Q: What is the target, and where does the binder sit?

A: It is a DUF6922 domain-containing protein from Bacillota, possibly just one domain of it. The binder, an antibody Fv, covers a patch of helices and loops rich in arginine and lysine. Every structure and binding effect described here is inferred by computation, not observed.

Q: The target's sequence is: MKKTIPERFKIYFWDVNIDEIDLEKHKRFVIERILNYGDHQALFWLKENYDETMIKEAVKKSRNLTRKTARFWQAYFNLSEEEMRCFTKF

The starting Fv is: VH: EVQLVESGGGLVQPGGSLRLSCAASEIIHNNGDSRWVRQAPGKGLEWVSDIDIEGEINYADSVKGRFSISRDNSKNTMYLQMSDLRAEDTAVYYCARQRYVIDSDEYVWGQGTTVTVSS VL: DIQMTQSPASLSASVGDRVTISCQASQDIRDNLNWYQHKPGRAPKLLIFDADNLHTGVPSRFSGSGSGTHFTLTISSLQPEDIATYYCLQDHIYPYTFGGGTKVEIK

In silico complex, binder last:
């Protein structure tokens, strides 16, 4: 009954054993990876498995977003730079 | 378990050059920051340089223009090219590489390599 | 650059004592403050990240608190293996800067 990462998205998790990923326990990792590297279908899947509050918290707390990803989701959630850890690198 | 091993330290004259290497014992997919930190004899820790997942590089003011950080992901190795070395660059140099571990945002550290700049 | 000032520079305490180490930033760094333990001949070891998050595998006697410009590391019951120098590190703005360190010894 445990949900898993769809096989078609395995390419985004190249550096771990995908069978060891727990979608609840490892939600920050999964969200970060899909936001950085996933396509539109992966993002749709992400939103089916995590509500926007969980995704917004990952956007705010992550240091591992690329600059492009950070700027996109900053605009999407209408966040200030001060609300997002990844901008500390400026 | 991943381990980092620094190499390339040694004795060098002022104005000289050294290239430090930081090799990982297992493949790390380099998805986070890579870092050099140093400690001069009798002093505290000093951050030296970072290179991030997008390849953006930052240096401490004390080493700008003299040191160059790089990495070669195909060799799972990070480098610090040091030029125009000065006595104050004498230190133990530690490398660290941030990796995505499933539950945590952590760095893996090496045990250090010693650089001595002396006439 | 952000200056990080640690106090005290050194301390001695007995096994079982509560130890508190302070770190002051020269400007607001939010919660972008990390604590490291460094023993001679060993790599630095991350204890606390983002001010108050205990790193995996670190004993629960370690805790961090603070935000803005003032931060503390607390060891609730000092153990012999806690002899080390402790450093704060701000990773708010480049260049990243360490505090001067606090050397902890057992009486």
């Amino acid at each position: 009954m445990k949900k898993t990462i769809p096989e078609r998205f395995k390419i985004y998790f190249w550096d771990v054993n995908i069978d060891e990923i727990d979608l609840e326990k490892h939600k920050r990792f999964v969200i970060e990876r899909i936001l950085n590297y996933g396509d539109h279908q992966a993002l749709f899947w992400l939103k089916e498995n995590y509500d926007e509050t969980m995704i917004k918290e990952a956007v705010k707390k992550s240091r591992n977003l690329t600059r492009k990803t950070a700027r996109f989701w900053q605009a999407y959630f209408n966040l200030s730079e001060e609300e997002m850890r990844c901008f500390t690198k400026f | 378990e991943v381990q980092l091993v620094e190499s390339g330290g040694g004795l060098v004259q002022p104005g000289g050059s050294l290239r430090l290497s930081c090799a990982a014992s297992e493949i790390i997919h380099n998805n986070g920051d890579s870092r050099w930190v140093r400690q001069a004899p009798g002093k505290g820790l000093e951050w030296v340089s970072d290179i991030d997942i997008e390849g953006e590089i930052n240096y401490a003011d004390s080493v700008k223009g003299r040191f160059s950080i790089s990495r070669d992901n195909s060799k799972n190795t990070m480098y610090l090219q040091m030029s125009d070395l000065r006595a104050e660059d004498t230190a133990v140099y530690y490398c660290a590489r941030q990796r995505y571990v499933i539950d945590s945002d952590e760095y893996v550290w090496g045990q250090g390599t010693t650089v001595t700049v002396s006439s | 650059d952000i200056q990080m000032t640690q106090s005290p520079a050194s301390l001695s305490a007995s096994v079982g004592d509560r130890v508190t180490i302070s770190c002051q930033a020269s400007q607001d760094i939010r919660d972008n403050l990390n604590w490291y333990q460094h023993k001679p001949g060993r790599a630095p070891k991350l204890l606390i990240f983002d001010a108050d998050n205990l790193h995996t595998g670190v004993p629960s006697r370690f805790s961090g608190s603070g935000s803005g410009t003032h931060f503390t590391l607390t060891i609730s019951s000092l153990q012999p293996e806690d002899i080390a120098t402790y450093y704060c590190l701000q990773d708010h703005i480049y260049p990243y800067t360490f505090g001067g360190g606090t050397k902890v010894e057992i009486k």

How are residues named?

A: H: marks the heavy chain and L: the light chain, while target residues have no prefix. Numbering is sequential along each chain, not an antibody scheme. Each mutant is built on, and compared with, the best design so far, called the incumbent.

Q: What does H:p.Ile53Ala do?

A: H:Ile53, in CDR-H2, packs against Thr66. The mutant comes out behind in the prediction. It has no reliable pose, but alanine may be too small to cover that surface.

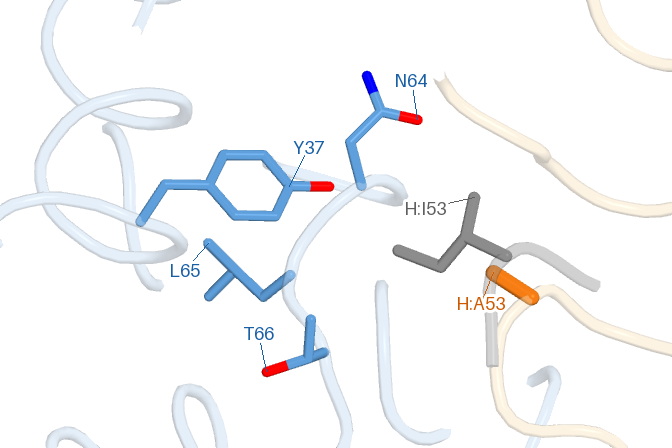
H:p.Ile53Ala near Tyr37, Asn64, Leu65 and Thr66, with the old side chain gray, the new one orange and target residues blue. Dashes in these pictures mark polar contacts in a single prediction; only those that persist from model to model count as bonds in the text.

Q: And H:p.Ile102Leu with L:p.Asp91Ser?

A: H:Ile102, in CDR-H3, rests on Val16, His26 and Phe29. L:Asp91, in CDR-L3, holds Arg63 through a salt bridge and a backbone hydrogen bond. The pair comes out behind, with no dependable pose. Lost charge or altered shape could be responsible.

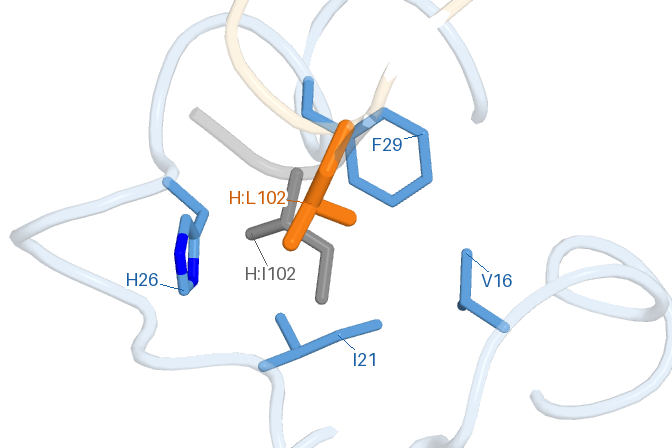
H:p.Ile102Leu with Val16, Ile21, His26 and Phe29.

Q: What about H:p.Ile53Leu?

A: This changes the branching of the side chain against Thr66. It comes out ahead in the prediction and becomes the incumbent. H:Leu53 only grazes Tyr37, Asn64, Leu65, Thr66 and Lys89. Elsewhere, H:Tyr100 gains a hydrogen bond to Asn64 and H:Ile102 leaves Phe29. Leucine may fit better while keeping the bulk alanine lacks, though these contacts hardly explain the gain.

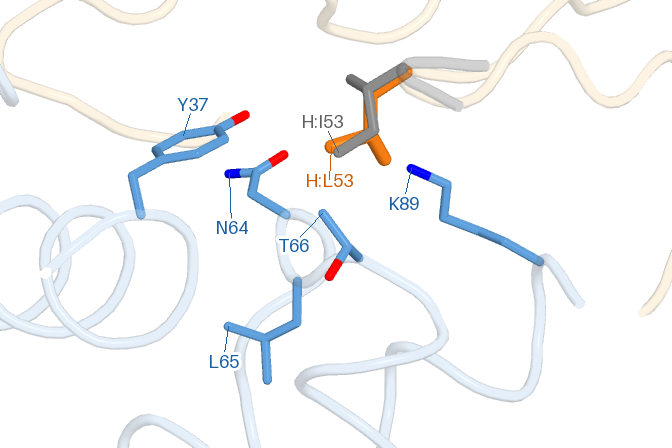
H:p.Ile53Leu among Tyr37, Asn64, Leu65, Thr66 and Lys89.

Q: How does H:p.Asp105Tyr fare?

A: H:Asp105, in CDR-H3, has no steady target contact. The mutant comes out about level, so the incumbent stays. The tyrosine packs against Glu32 and hydrogen-bonds to it, and L:His92 gains a backbone hydrogen bond with Thr88. New contacts evidently need not improve predicted binding.

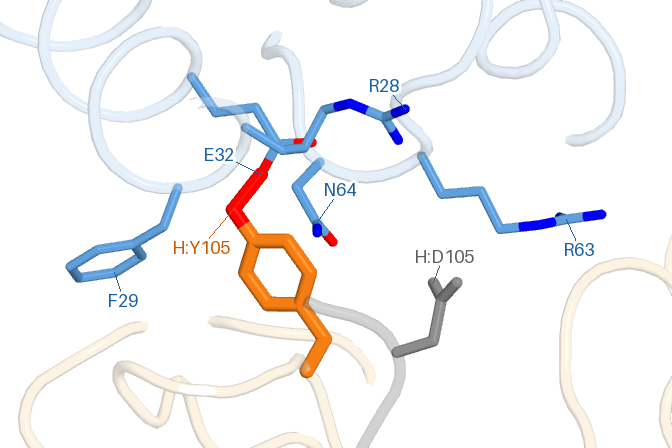
H:p.Asp105Tyr with Arg28, Phe29, Glu32, Arg63 and Asn64.

Q: What happens with H:p.Asp52Ser and L:p.Asn32Ser?

A: H:Asp52, in CDR-H2, forms a salt bridge with Arg67, and L:Asn32, in CDR-L1, hydrogen-bonds to Arg63 and Arg85. Together the mutations come out behind. H:Ser52 lies against Lys89, H:Glu56 takes up the Arg67 bridge, and L:Ser32 bonds only to Arg85. Either serine might be a poorer partner for the arginines.

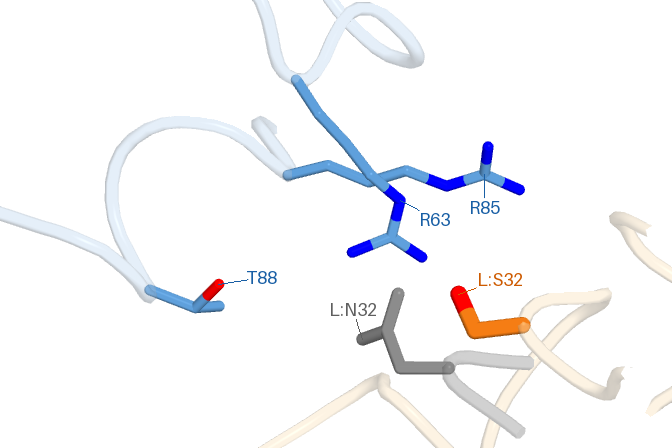
L:p.Asn32Ser with Arg63, Arg85 and Thr88.

Q: And L:p.Asp91Ser alone?

A: The aspartate packs against Arg63, besides its salt bridge and backbone bond. In the prediction this mutant comes out behind, its pose uncertain. Neutral serine cannot pair charges with Arg63, which may also account for the earlier result with H:p.Ile102Leu.

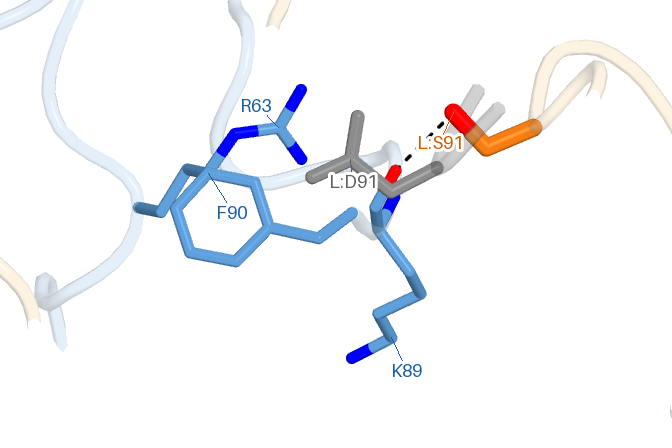
L:p.Asp91Ser with Arg63, Lys89 and Phe90.

Q: What does H:p.Tyr100Lys change?

A: H:Tyr100, in CDR-H3, lies against Phe29 and Asn64 and hydrogen-bonds to the latter, backbone included. The prediction comes out roughly even, and tyrosine stays. Lysine keeps the Phe29 contact and forms a salt bridge with Glu32, perhaps offsetting the lost Asn64 bonds.

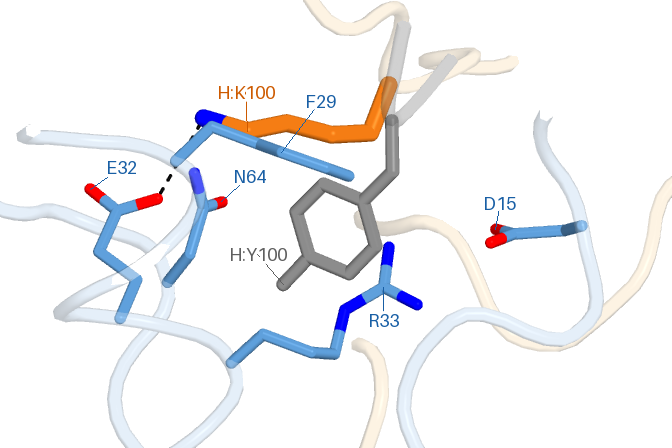
H:p.Tyr100Lys with Asp15, Phe29, Glu32, Arg33 and Asn64.

Q: What about H:p.Glu54Ala?

A: H:Glu54, in CDR-H2, packs against Thr66 and Arg67, bonding to the arginine's backbone and pairing with its charge. The mutant comes out far behind in the prediction. No trustworthy pose emerges, but a methyl group can make neither polar interaction, so the carboxylate is probably an anchor.

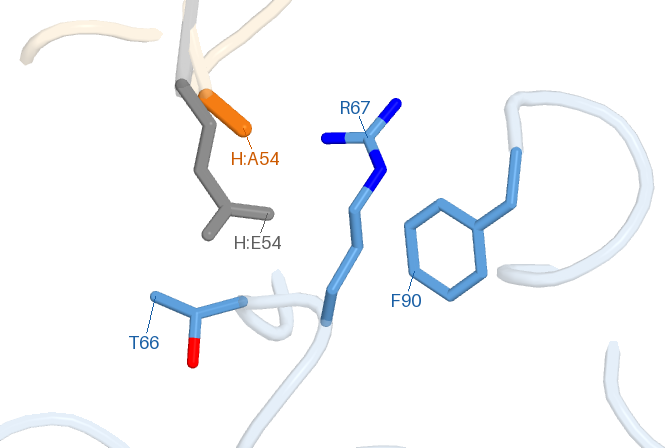
H:p.Glu54Ala laid onto the earlier design's pose, with Thr66, Arg67 and Phe90.

Q: And L:p.Tyr96Pro?

A: L:Tyr96, in CDR-L3, just brushes Arg63 and Lys89. Proline comes out behind, without a settled pose. Such light contacts explain little; losing the aromatic ring or constraining the backbone may disturb the loop.

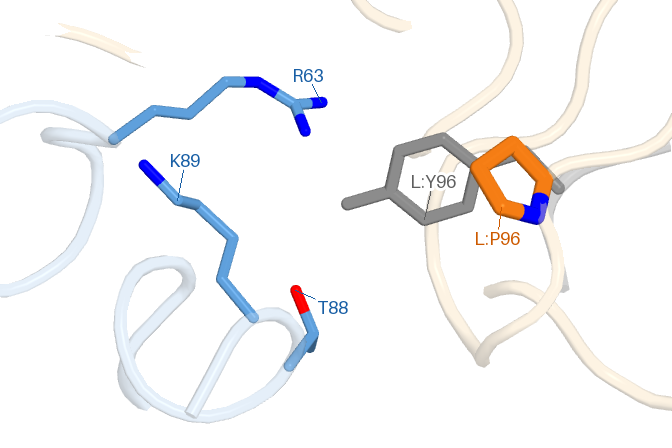
L:p.Tyr96Pro with Arg63, Thr88 and Lys89.

Q: How does L:p.Asn32Ala do?

A: It replaces the amide that hydrogen-bonds to Arg63 and Arg85, and it comes out behind in the prediction. Alanine scarcely reaches Arg63, and L:Asp50, in CDR-L2, stops packing against Arg85. The amide likely helps position these arginines.

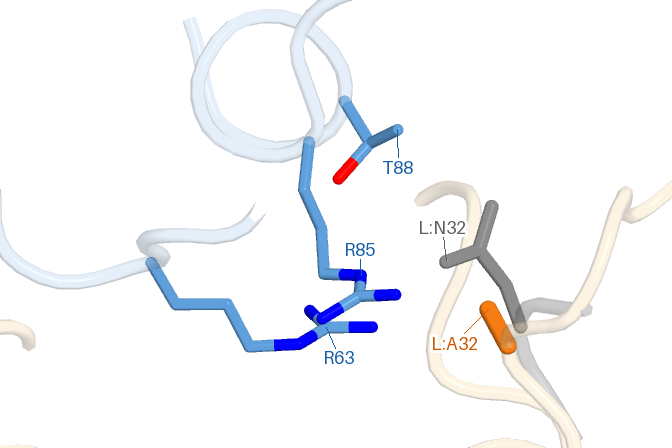
L:p.Asn32Ala with Arg63, Arg85 and Thr88.

Q: What about L:p.His92Leu?

A: L:His92, in CDR-L3, makes only glancing contact with Thr88. The incumbent holds, as leucine comes out behind. With no reliable pose the cause is unclear, though this spot may prefer a polar side chain.

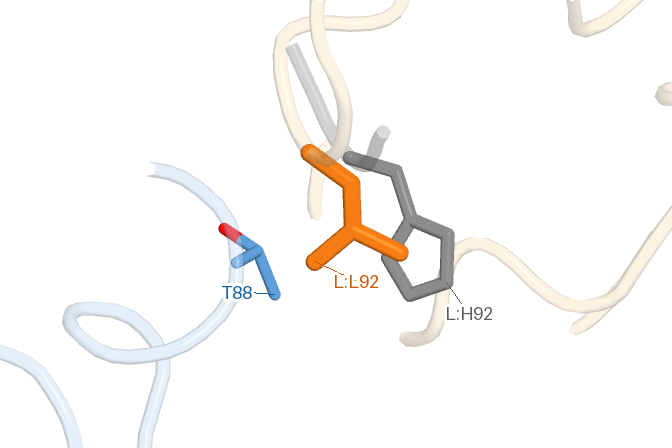
L:p.His92Leu beside Thr88.

Q: And H:p.Val101Trp with L:p.His92Asp?

A: H:Val101, in CDR-H3, skims Val16 and Phe29, as L:His92 does Thr88. This mutant comes out about level and is not kept. Tryptophan only grazes Phe29 and aspartate only grazes Thr88, while H:Ile102 regains Phe29. The extra bulk apparently finds no pocket to fill.

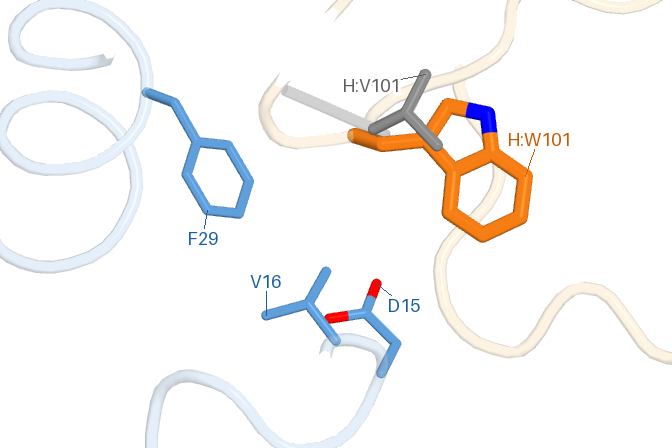
H:p.Val101Trp with Asp15, Val16 and Phe29.

Q: What do H:p.Glu54Asp and H:p.Ile102Pro do together?

A: H:Glu54 grips Thr66 and Arg67, while H:Ile102 now packs only against His26. The pair comes out ahead in the prediction, giving a new incumbent. H:Asp54 keeps the glutamate's interactions, and H:Pro102 covers Val16, His26 and Phe29. H:Leu53 settles on Thr66, H:Asp103 pairs with Lys25, and H:Tyr100 trades a hydrogen bond to Asn64 for one to Glu32. Proline may steady CDR-H3, and the shorter acid may draw CDR-H2 closer, but their effects cannot be separated.

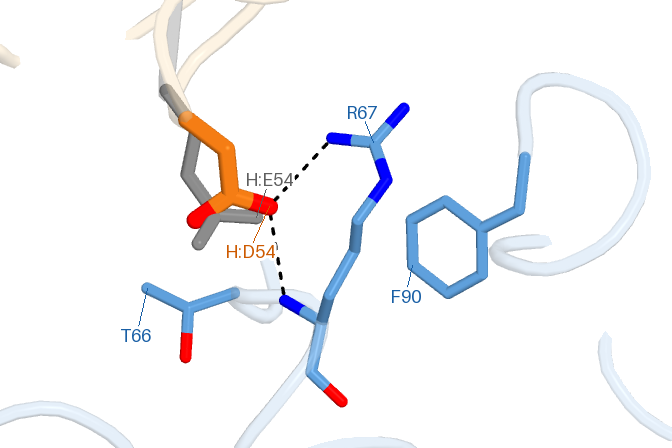
H:p.Glu54Asp with Thr66, Arg67 and Phe90.

Q: How does L:p.Asn32Trp fare?

A: In this incumbent, L:Asn32 hydrogen-bonds to Arg85. The prediction has tryptophan coming out behind. Its ring lies against Arg85 and Thr88, and L:Asp91 loses its backbone bond to Arg63, although L:Asp50 gains a salt bridge there. Packing seems a poor substitute for the amide's hydrogen bonding.

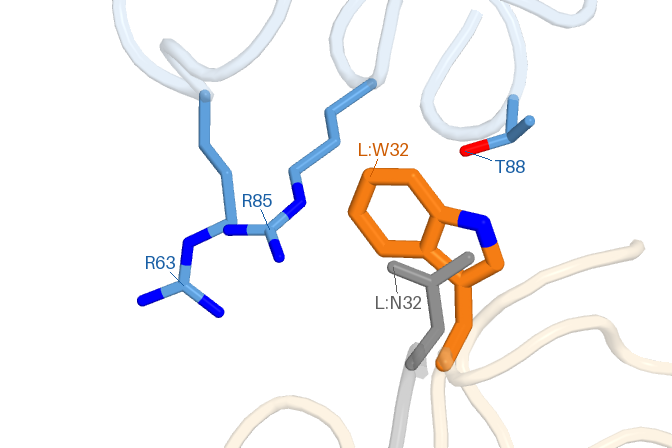
L:p.Asn32Trp with Arg63, Arg85 and Thr88.

Q: And H:p.Asn31Val with L:p.Asn32Ala?

A: H:Asn31, in CDR-H1, has no lasting target contact, whereas L:Asn32 bonds to Arg85. The combination comes out behind. Valine just brushes Trp14 and Asn64, and alanine just brushes Arg63, though H:Asp105 gains a salt bridge with Arg28. The alanine's earlier showing makes it a plausible cause, leaving valine's effect unknown.

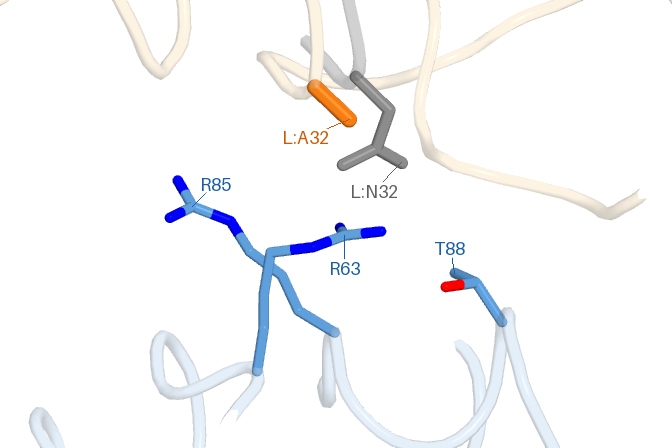
L:p.Asn32Ala near Arg63, Arg85 and Thr88.

Q: What about H:p.Tyr100Asp with L:p.Ile93Lys?

A: H:Tyr100 rests on Phe29, Glu32 and Asn64 and hydrogen-bonds to Glu32. L:Ile93, in CDR-L3, skims Thr88. This mutant comes out ahead in the prediction and takes over as incumbent. H:Asp100 keeps Phe29 and forms a salt bridge with Arg28, despite the nearby like charge of Glu32, and the H:Val101 backbone also bonds to Arg28. L:Lys93 only grazes Thr88, Lys89 and Phe90. H:Asp52 replaces H:Asp33 as the partner of Lys89, and H:Glu56 replaces H:Asp54 in the Arg67 salt bridge. Engaging Arg28 may help, but neither mutation can be credited alone.

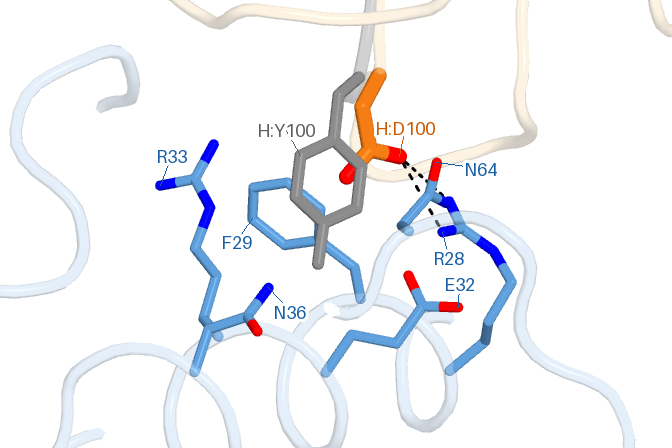
H:p.Tyr100Asp with Arg28, Phe29, Glu32, Arg33, Asn36 and Asn64.

Q: What does L:p.Asn32Ala do on this background?

A: Here the asparagine bonds to Arg63 and Arg85. Once again alanine comes out behind. It hardly meets Arg63, and although H:Asp54 regains its Arg67 bridge, H:Pro102 leaves Ile21 and H:Asp105 loses its bridge to Arg28. The missing amide may loosen the fit well beyond its own loop.

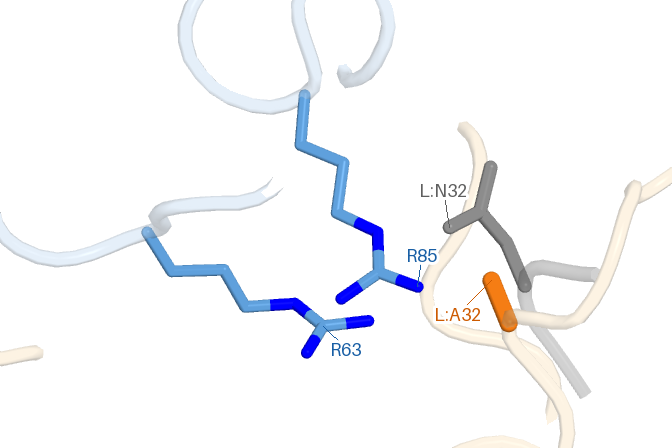
L:p.Asn32Ala with Arg63 and Arg85.

Q: And H:p.Gln98Glu with L:p.Asn32Ala?

A: H:Gln98, in CDR-H3, hydrogen-bonds to Asn64, and L:Asn32 to Arg63 and Arg85. The pair comes out behind in the prediction. Glutamate only skims Asn64, alanine only skims Arg63, and H:Asp100 and H:Val101 lose their bonds to Arg28. Glutamate lacks the amide's hydrogen-bond donor, but the alanine alone could explain the setback.

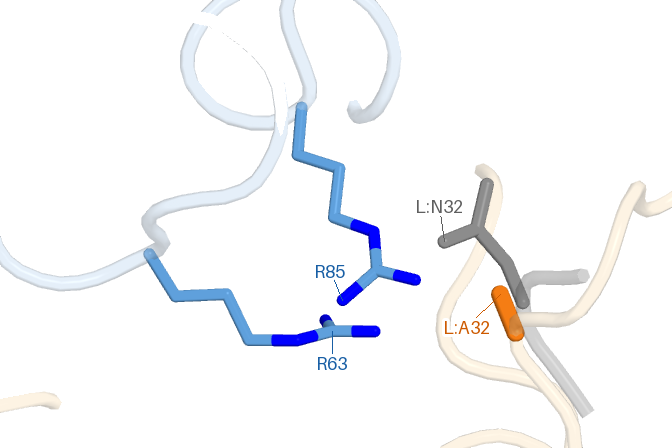
L:p.Asn32Ala beside Arg63 and Arg85.

Q: Which design is best overall?

A: The incumbent carrying H:p.Ile53Leu, H:p.Glu54Asp, H:p.Tyr100Asp, H:p.Ile102Pro and L:p.Ile93Lys. It comes out far ahead of the start in the prediction, and its modelled interface is moderately confident.

Its sequence is: VH: EVQLVESGGGLVQPGGSLRLSCAASEIIHNNGDSRWVRQAPGKGLEWVSDIDLDGEINYADSVKGRFSISRDNSKNTMYLQMSDLRAEDTAVYYCARQRDVPDSDEYVWGQGTTVTVSS VL: DIQMTQSPASLSASVGDRVTISCQASQDIRDNLNWYQHKPGRAPKLLIFDADNLHTGVPSRFSGSGSGTHFTLTISSLQPEDIATYYCLQDHKYPYTFGGGTKVEIK

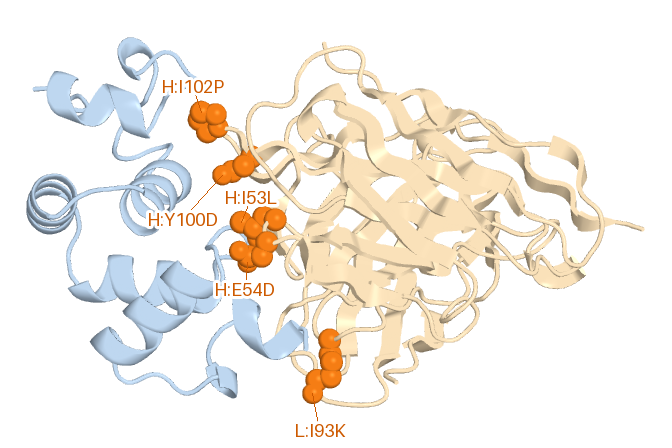
The whole final complex, with the target pale blue, the binder pale orange and side chains that differ from the start as orange spheres.

Q: What does this target want from a binder?

A: The predictions favor acids and amides facing its basic side chains. On the light chain, L:Asp91 pairs with Arg63, L:Asp31 with Arg85 and L:Asp50 with both, while L:Asn32 hydrogen-bonds to both. On the heavy chain, H:Asp54 bonds to the Arg67 backbone, with H:Glu56 pairing with that arginine and H:Asp52 with Lys89. Either acid appears to serve at H:54.

They also favor moderately sized nonpolar residues between the charges: leucine at H:53 against Thr66, and proline at H:102 against Val16, Ile21, His26 and Phe29. H:100 seems flexible, since tyrosine, lysine and aspartate all reach Phe29 and find a polar partner. The proline, the aspartates at H:54 and H:100, and L:Lys93 are supported only as members of pairs.

The changes to avoid, by these predictions, are removing the carboxylate at H:54 or L:91, replacing L:Asn32, shrinking H:53 to alanine, and placing proline at L:96 or leucine at L:92. Larger aromatic side chains at H:101 and H:105 bring no predicted gain in the mutants tried.